# Nanobody substitutions against an OB domain protein

The target is an OB domain-containing protein from the DPANN group.

Target sequence: MEEDVGEKQKMIRRAPAVSVRVKDIKENFGRVSFTGTIITKNPEISSIIVDDEAAKILVLINDEASFSALKEGQYVRTFGKVMGTGDEIEIIADFVQDFSKIDRELYKKVFY

Starting nanobody, numbered sequentially along the chain: EVQLVESGGGLVQAGGSLRLSCVASGIKSLSSSMAWYRQPPGNERDWVATITIISIKYADSVKGRFTVSRDNAKNTLYLQMNSLEPEDTATYYCWDYSREIWGQGTLVTVSS

Predicted starting complex, target first:
Amino acid sequence: MEEDVGEKQKMIRRAPAVSVRVKDIKENFGRVSFTGTIITKNPEISSIIVDDEAAKILVLINDEASFSALKEGQYVRTFGKVMGTGDEIEIIADFVQDFSKIDRELYKKVFY
Amino acid sequence: EVQLVESGGGLVQAGGSLRLSCVASGIKSLSSSMAWYRQPPGNERDWVATITIISIKYADSVKGRFTVSRDNAKNTLYLQMNSLEPEDTATYYCWDYSREIWGQGTLVTVSS
């Protein structure tokens, strides 16, 4: 039986979201998802900076409980709305998911 | 290289007003998430005000007296300071949350 019929196909069918690299996010993309490492946590504005090794982006998190649970160094998947214009693109998170135990290379092949 | 440059500082009597500006060079625009901080002589750098896409916040000590704003056409962040007190004497810095850079600072001296 095909290994791709299992989790890979189910994930593709269940996650039709626009998965993007951070460097490719543009102001009119609407809602996006992307993965990366939290390199900075800013309590003053309840934000994190996520770095996908090619670019970084600031993510604003309205939910204090969700923000409090995040840690620098954590690998995450961010879902959110693209805000701002030009070179000042930022994300307002819908949610941020711990991705530290996901096979990053397999995930990139399926969702990027 | 990217730099933030503050201006508008100077000597002012208590009760007076000043408007500080922060401009960026080496980039097309300031980030959407910016802050003003200040460092009183001999003290630590203190948060003053933050502006993001979703909020504007002020330290209690300046609320009602200071107003942060931005002019995207001029790529400039402003801090309008009214009803200045001697305790407002400090070097004022702008901070870019997305790029993680400080401005050079501008000195404000409020005489009694």

All structures here are computed, and every effect on binding is inferred from those models rather than measured.

## 1. S32F

Problem: What does S32F, in the binder's CDR1, do to the starting design?

Solution: The substitution is predicted to be helpful, and this mutant becomes the parent. The serine only grazes target G84, E88 and E90. The phenylalanine lies against G84 and E90, and its backbone forms a hydrogen bond with E90. Glycine has no side chain, so the target's G84 probably leaves room for a broad ring to settle close.

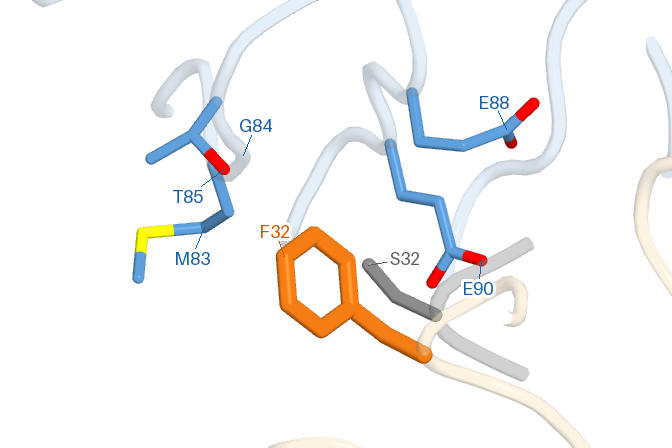
S32F near target M83, G84, T85, E88 and E90, with the old side chain gray, the new one orange and target residues blue. Each close-up shows one of several predicted models, with close polar atoms joined by dashes; a bond that most other predictions lack is treated as absent in the text.

## 2. I27Y

Problem: How does the parent respond to I27Y, earlier in CDR1?

Solution: This one is predicted to be harmless, with no real gain, so the parent stays. The isoleucine brushes target D87, and the tyrosine finds no lasting partner. Binder K28 gains a salt bridge to D87, while binder W47 and I54 lose touch with target E44 and L60, respectively. Position 27 seems too peripheral to matter much.

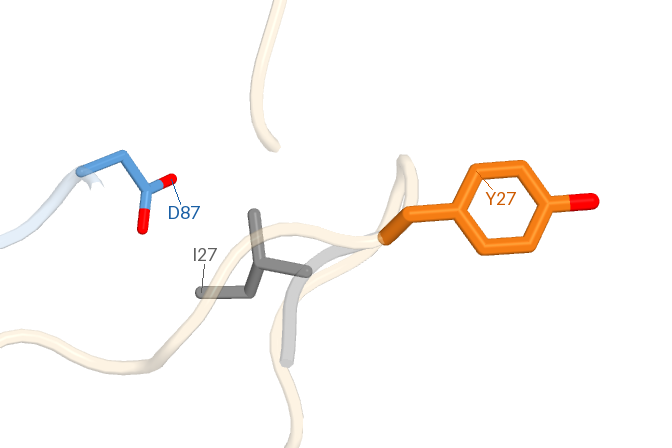
I27Y beside target D87.

## 3. S33W

Problem: What happens when S33W puts a tryptophan in CDR1?

Solution: The mutant is predicted to be very harmful and is dropped. Binder S33 rests against target L58 and hydrogen-bonds to E90 through both its backbone and its side chain. With tryptophan, the nanobody cannot be placed reliably on the target. The large ring probably does not fit a space suited to a small hydroxyl group.

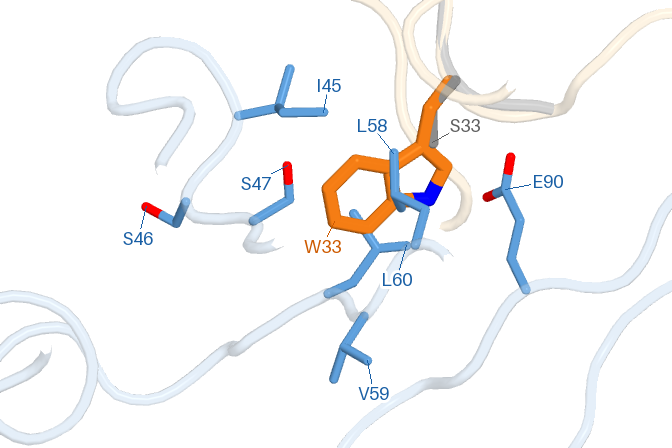
S33W, laid onto the parent's pose, among target I45, L58, L60 and E90.

## 4. Y97I

Problem: How does Y97I fare in the binder's CDR3?

Solution: It is predicted to be severely harmful, and the tyrosine is kept. In the parent, Y97 lies against target N42 and I45, one polar and one hydrophobic. The mutant has no trustworthy binding arrangement, so its contacts are unknown. Isoleucine is shorter and branches near the backbone, and it may be unable to span both residues.

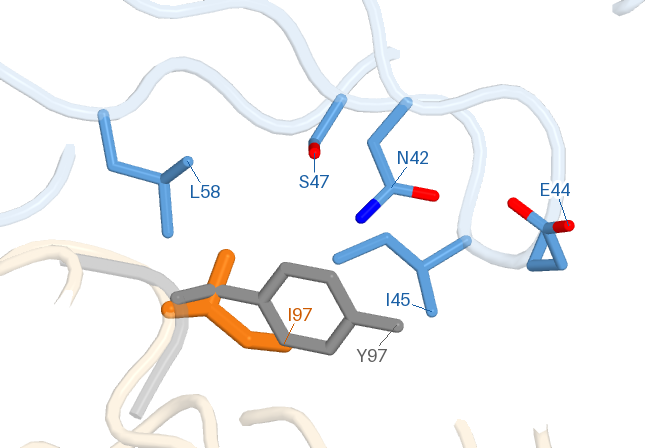
Y97I near target N42, E44, I45 and L58.

## 5. F32V

Problem: What follows from F32V, which puts a smaller hydrophobic residue in CDR1?

Solution: A strongly harmful effect is predicted, so F32 stays. Valine still touches target E90 but loses both the backbone hydrogen bond to it and the contact with G84. Binder I53 picks up target I92, while binder S33 parts from target L58 and binder I54 from target L60. Hydrophobic character alone is evidently not enough here.

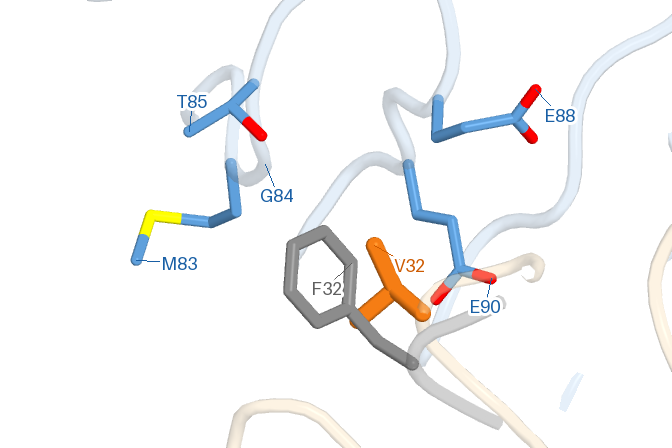
F32V near target G84, E88 and E90.

## 6. E100F

Problem: What is the effect of E100F, which trades a CDR3 charge for a ring?

Solution: The trade is predicted to be very harmful and is not kept. Binder E100 hydrogen-bonds to target T40, leans on I49 and forms a salt bridge with K56. Phenylalanine touches I49 and K56 but can make neither polar interaction, and binder S33 also loses target L58. This patch appears to need the carboxylate.

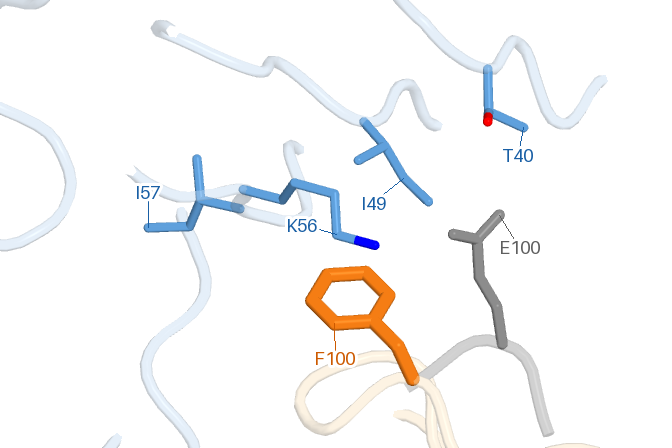
E100F near target T40, I49 and K56.

## 7. S31V

Problem: How does S31V, in CDR1, compare with the parent?

Solution: The mutant is predicted to be harmful and is set aside. Binder S31 hydrogen-bonds to target E88, whereas valine has no hydroxyl and only skims E88 and E90. Binder I27 now meets target E88 and binder F32 meets target M83, but these additions apparently do not repay the lost bond.

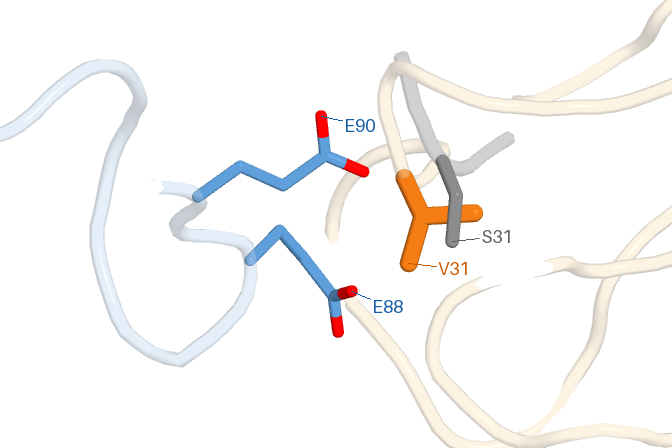
S31V beside target E88 and E90.

## 8. Y97L

Problem: What does leucine do at CDR3 position 97, in Y97L?

Solution: Like isoleucine, it is predicted to be severely harmful, and the parent is unchanged. The model again cannot settle on a complex once the tyrosine that covers target N42 and I45 is gone. Leucine branches farther from the backbone, so branching is unlikely to be the whole explanation. The position probably needs the ring's reach, its hydroxyl or both.

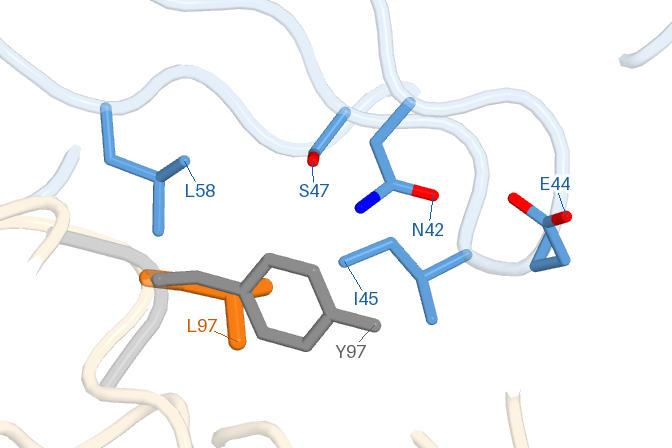
Y97L near target N42, E44, I45 and L58.

## 9. R99Y

Problem: How does the design take R99Y in CDR3?

Solution: This substitution is predicted to be harmful, so arginine remains. Binder R99 forms a salt bridge with target E88. Tyrosine lies against E88 and hydrogen-bonds to it, but offers no opposite charge, which this acidic loop residue seems to favor. Binder F32 also loses its backbone bond to target E90, and binder I54 leaves target L60.

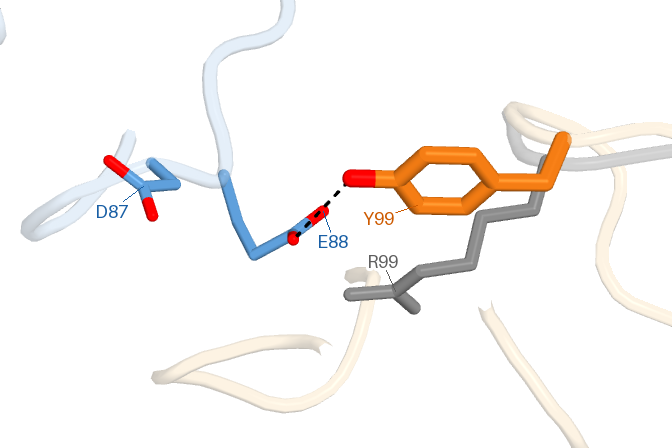
R99Y beside target D87 and E88.

## 10. I54P

Problem: What comes of I54P in the binder's CDR2?

Solution: The prediction is that it is harmful, and it is discarded. Isoleucine makes a hydrophobic contact with target L60, which proline hardly reaches. Binder T52 loses L60 too, and binder S33 loses target L58. Proline's constrained backbone may reshape CDR2 and loosen several contacts with the target's strand at once.

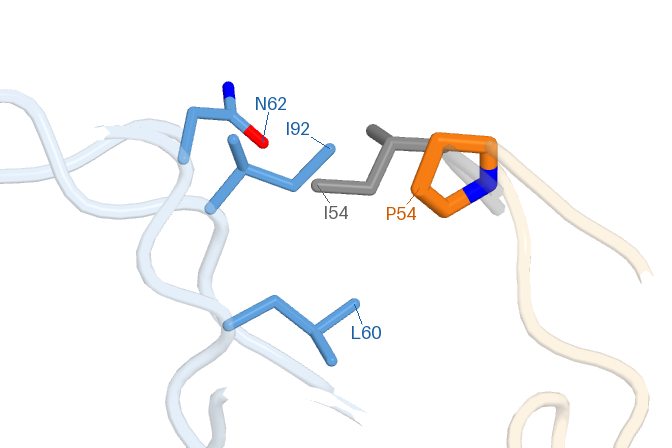
I54P near target L60, N62 and I92.

## 11. L30P

Problem: What does L30P do in CDR1?

Solution: It is predicted to be harmful, and leucine is retained. Both residues make only glancing contact with target E88, so the contacts do not explain the result. Proline may restrict the backbone just ahead of binder S31, F32 and S33, but that is conjecture.

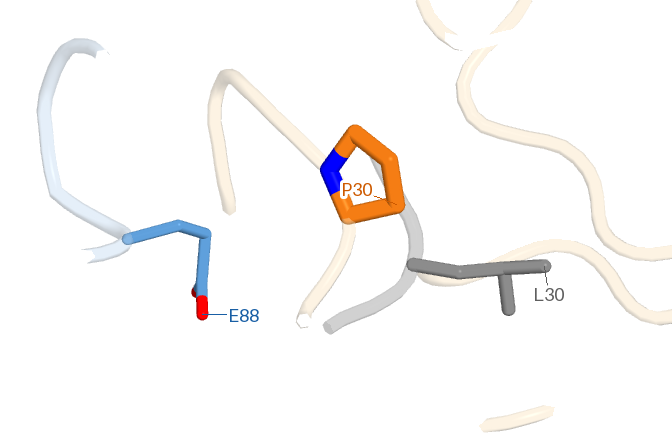
L30P beside target E88.

## 12. T50K

Problem: What is the result of T50K, which brings a positive charge to CDR2?

Solution: The mutant is predicted to be neutral and does not replace the parent. Threonine touches target I45. Lysine keeps that contact, adds one with E44 and hydrogen-bonds to the E44 backbone, though it forms no salt bridge. Binder W47 meanwhile loses its contact with E44, so the gains and the loss may cancel.

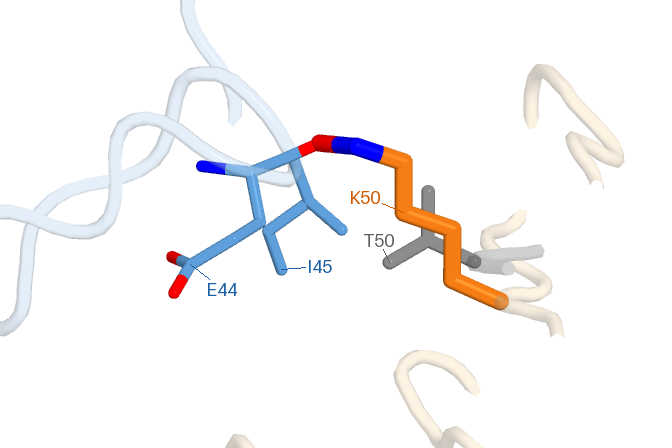
T50K beside target E44 and I45.

## 13. S31K

Problem: How does a lysine fare in CDR1, as S31K?

Solution: A harmful effect is predicted, and serine stays. Lysine gives up the hydrogen bond to target E88, lying along that residue and bonding to the backbone of target D87 instead. Despite its acidic neighbors it makes no salt bridge, and binder I54 loses target L60. Together with S31V, this suggests that a short hydrogen-bond donor suits the position.

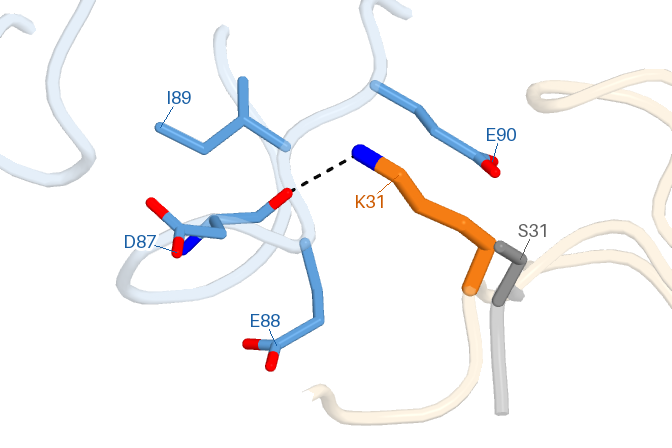
S31K near target D87, E88 and E90.

## 14. S33D

Problem: What happens with S33D, a small acidic substitution in CDR1?

Solution: It is predicted to be very harmful and is rejected. Aspartate touches target I45 but loses the serine's contact with L58 and both hydrogen bonds to E90. It also sits close to E90, where the two negative charges probably repel. Binder F32 loses its own bond to E90, and binder T52 and I54 both leave target L60. A new hydrogen bond from binder Y97 to target E44 does not make up for this.

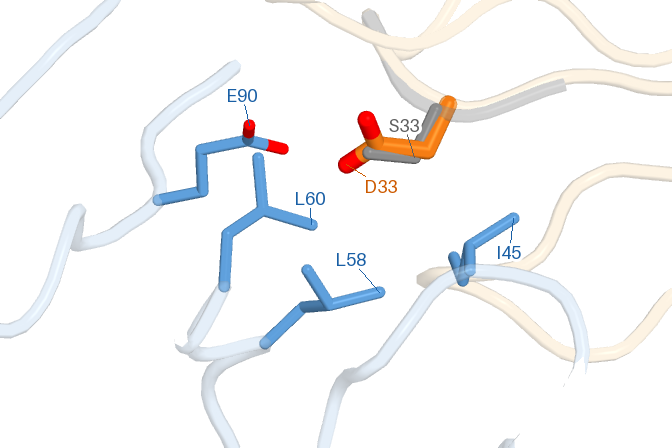
S33D among target I45, L58, L60 and E90.

## 15. I27V

Problem: What does shortening a CDR1 side chain with I27V do?

Solution: The change is predicted to be harmless but no improvement, so the parent stands. The faint contact with target D87 disappears. Binder F32 loses its backbone bond to target E90 and binder I54 loses target L60, which suggests that neither contact decides an outcome alone. Position 27 tolerates both a larger and a smaller residue.

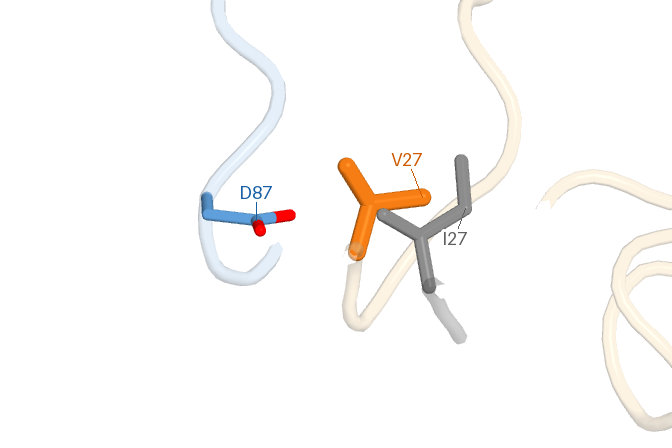
I27V beside target D87.

## 16. F32G

Problem: What happens when F32G removes this CDR1 side chain entirely?

Solution: The substitution is predicted to be harmful, though less so than F32V, and is not adopted. Glycine keeps the backbone hydrogen bond to target E90 but loses the ring's contacts with G84 and E90. Binder I53 gains contact with E90, while binder S33 loses target L58. The ring thus seems to contribute beyond the backbone bond, and glycine may accommodate the loop's shape more easily than branched valine.

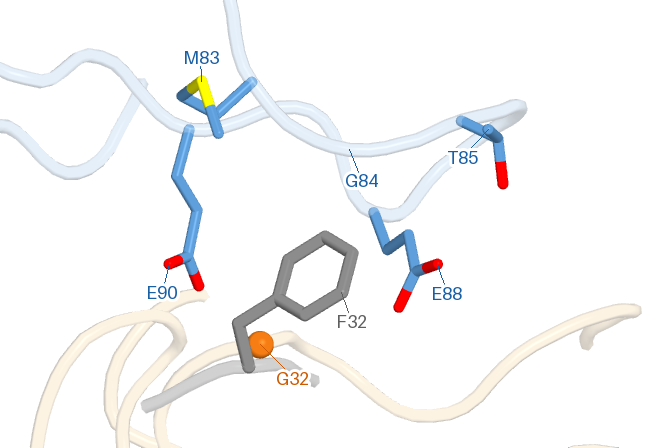
F32G near target G84, E88 and E90.

## 17. S98P

Problem: How does S98P, in CDR3, affect the design?

Solution: Proline here is predicted to be helpful, and the mutant becomes the new parent, carrying S32F+S98P. The serine hydrogen-bonds to target E90, whereas proline nestles against both E90 and the hydrophobic L58. The bond may be expendable because binder S33 also supplies hydrogen bonds to E90. Proline could additionally stiffen CDR3 in a suitable shape.

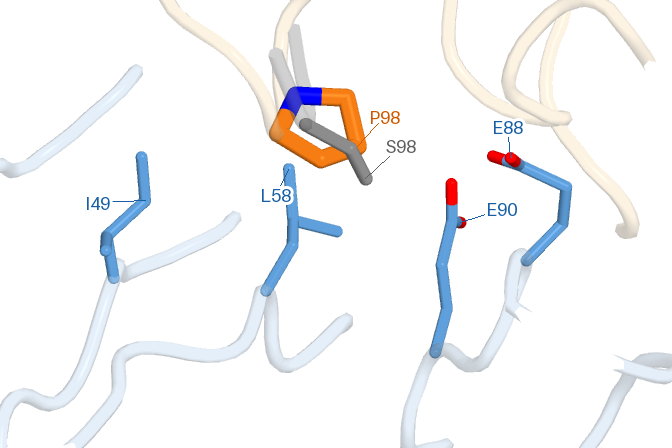
S98P near target I49, L58, E88 and E90.

## 18. I53H

Problem: What does I53H, in CDR2, do to this parent?

Solution: Its effect is predicted to be neutral, and isoleucine is kept. Binder I53 touches target M83, while histidine reaches L60 and E90 as well. At the same time, binder F32 loses its close packing with target G84, E88 and E90. The two rings may compete for the same area, so that one's gain offsets the other's loss.

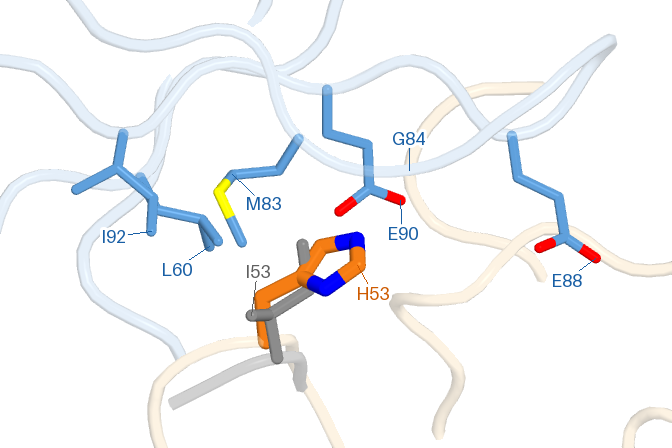
I53H near target L60, M83, E90 and I92.

## 19. T50P

Problem: How does T50P, in CDR2, compare with the parent?

Solution: The mutant is predicted to be helpful and is carried forward. Threonine touches target I45, and proline fits against both E44 and I45. Binder Y97 also gains contacts with target E44 and L58, plus a hydrogen bond to E44. Since lysine reached E44 without benefit, the advantage probably comes from a compact residue that lets Y97 engage more fully.

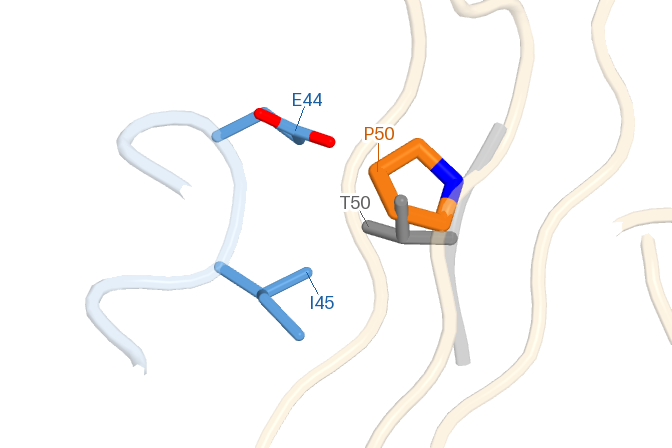
T50P beside target E44 and I45.

## What the predictions favor

The best design overall is S32F+T50P+S98P. It is predicted to bind far better than the starting nanobody, and its interface is modelled with confidence.

Final sequence: EVQLVESGGGLVQAGGSLRLSCVASGIKSLSFSMAWYRQPPGNERDWVAPITIISIKYADSVKGRFTVSRDNAKNTLYLQMNSLEPEDTATYYCWDYPREIWGQGTLVTVSS

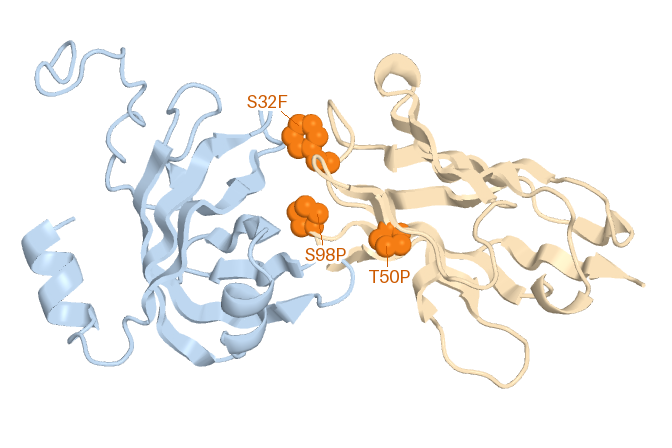
The whole final complex, with the target pale blue, the binder pale orange and side chains that differ from the start as orange spheres.

Around target E90, the predictions favor a small hydrogen-bonding serine at binder position 33 and a phenylalanine at 32 that also covers target G84. Target E88 is best served by a short donor at binder 31 and a positive charge at binder 99. The patch formed by target T40, I49 and K56 calls for an acid at binder 100.

Binder Y97 spans target N42, E44, I45 and L58, and compact prolines at binder 50 and 98 add contact with the same surface. In the binder's framework, Y37 hydrogen-bonds to target E44 and W47 rests against it. In CDR2, T52 covers target I45 and L60, and I53 meets target M83. Binder position 27 is permissive, and lysine at 50 or histidine at 53 is tolerated without gain.

The models argue against bulk or negative charge at binder 33, valine or glycine at 32, valine or lysine at 31, and aliphatic replacements for Y97. They also disfavor trading the salt bridges of R99 and E100 for aromatic contact. Proline depends on its setting: it is favored at 50 and 98, where it adds packing, and is best avoided at 30 and 54, where it adds none.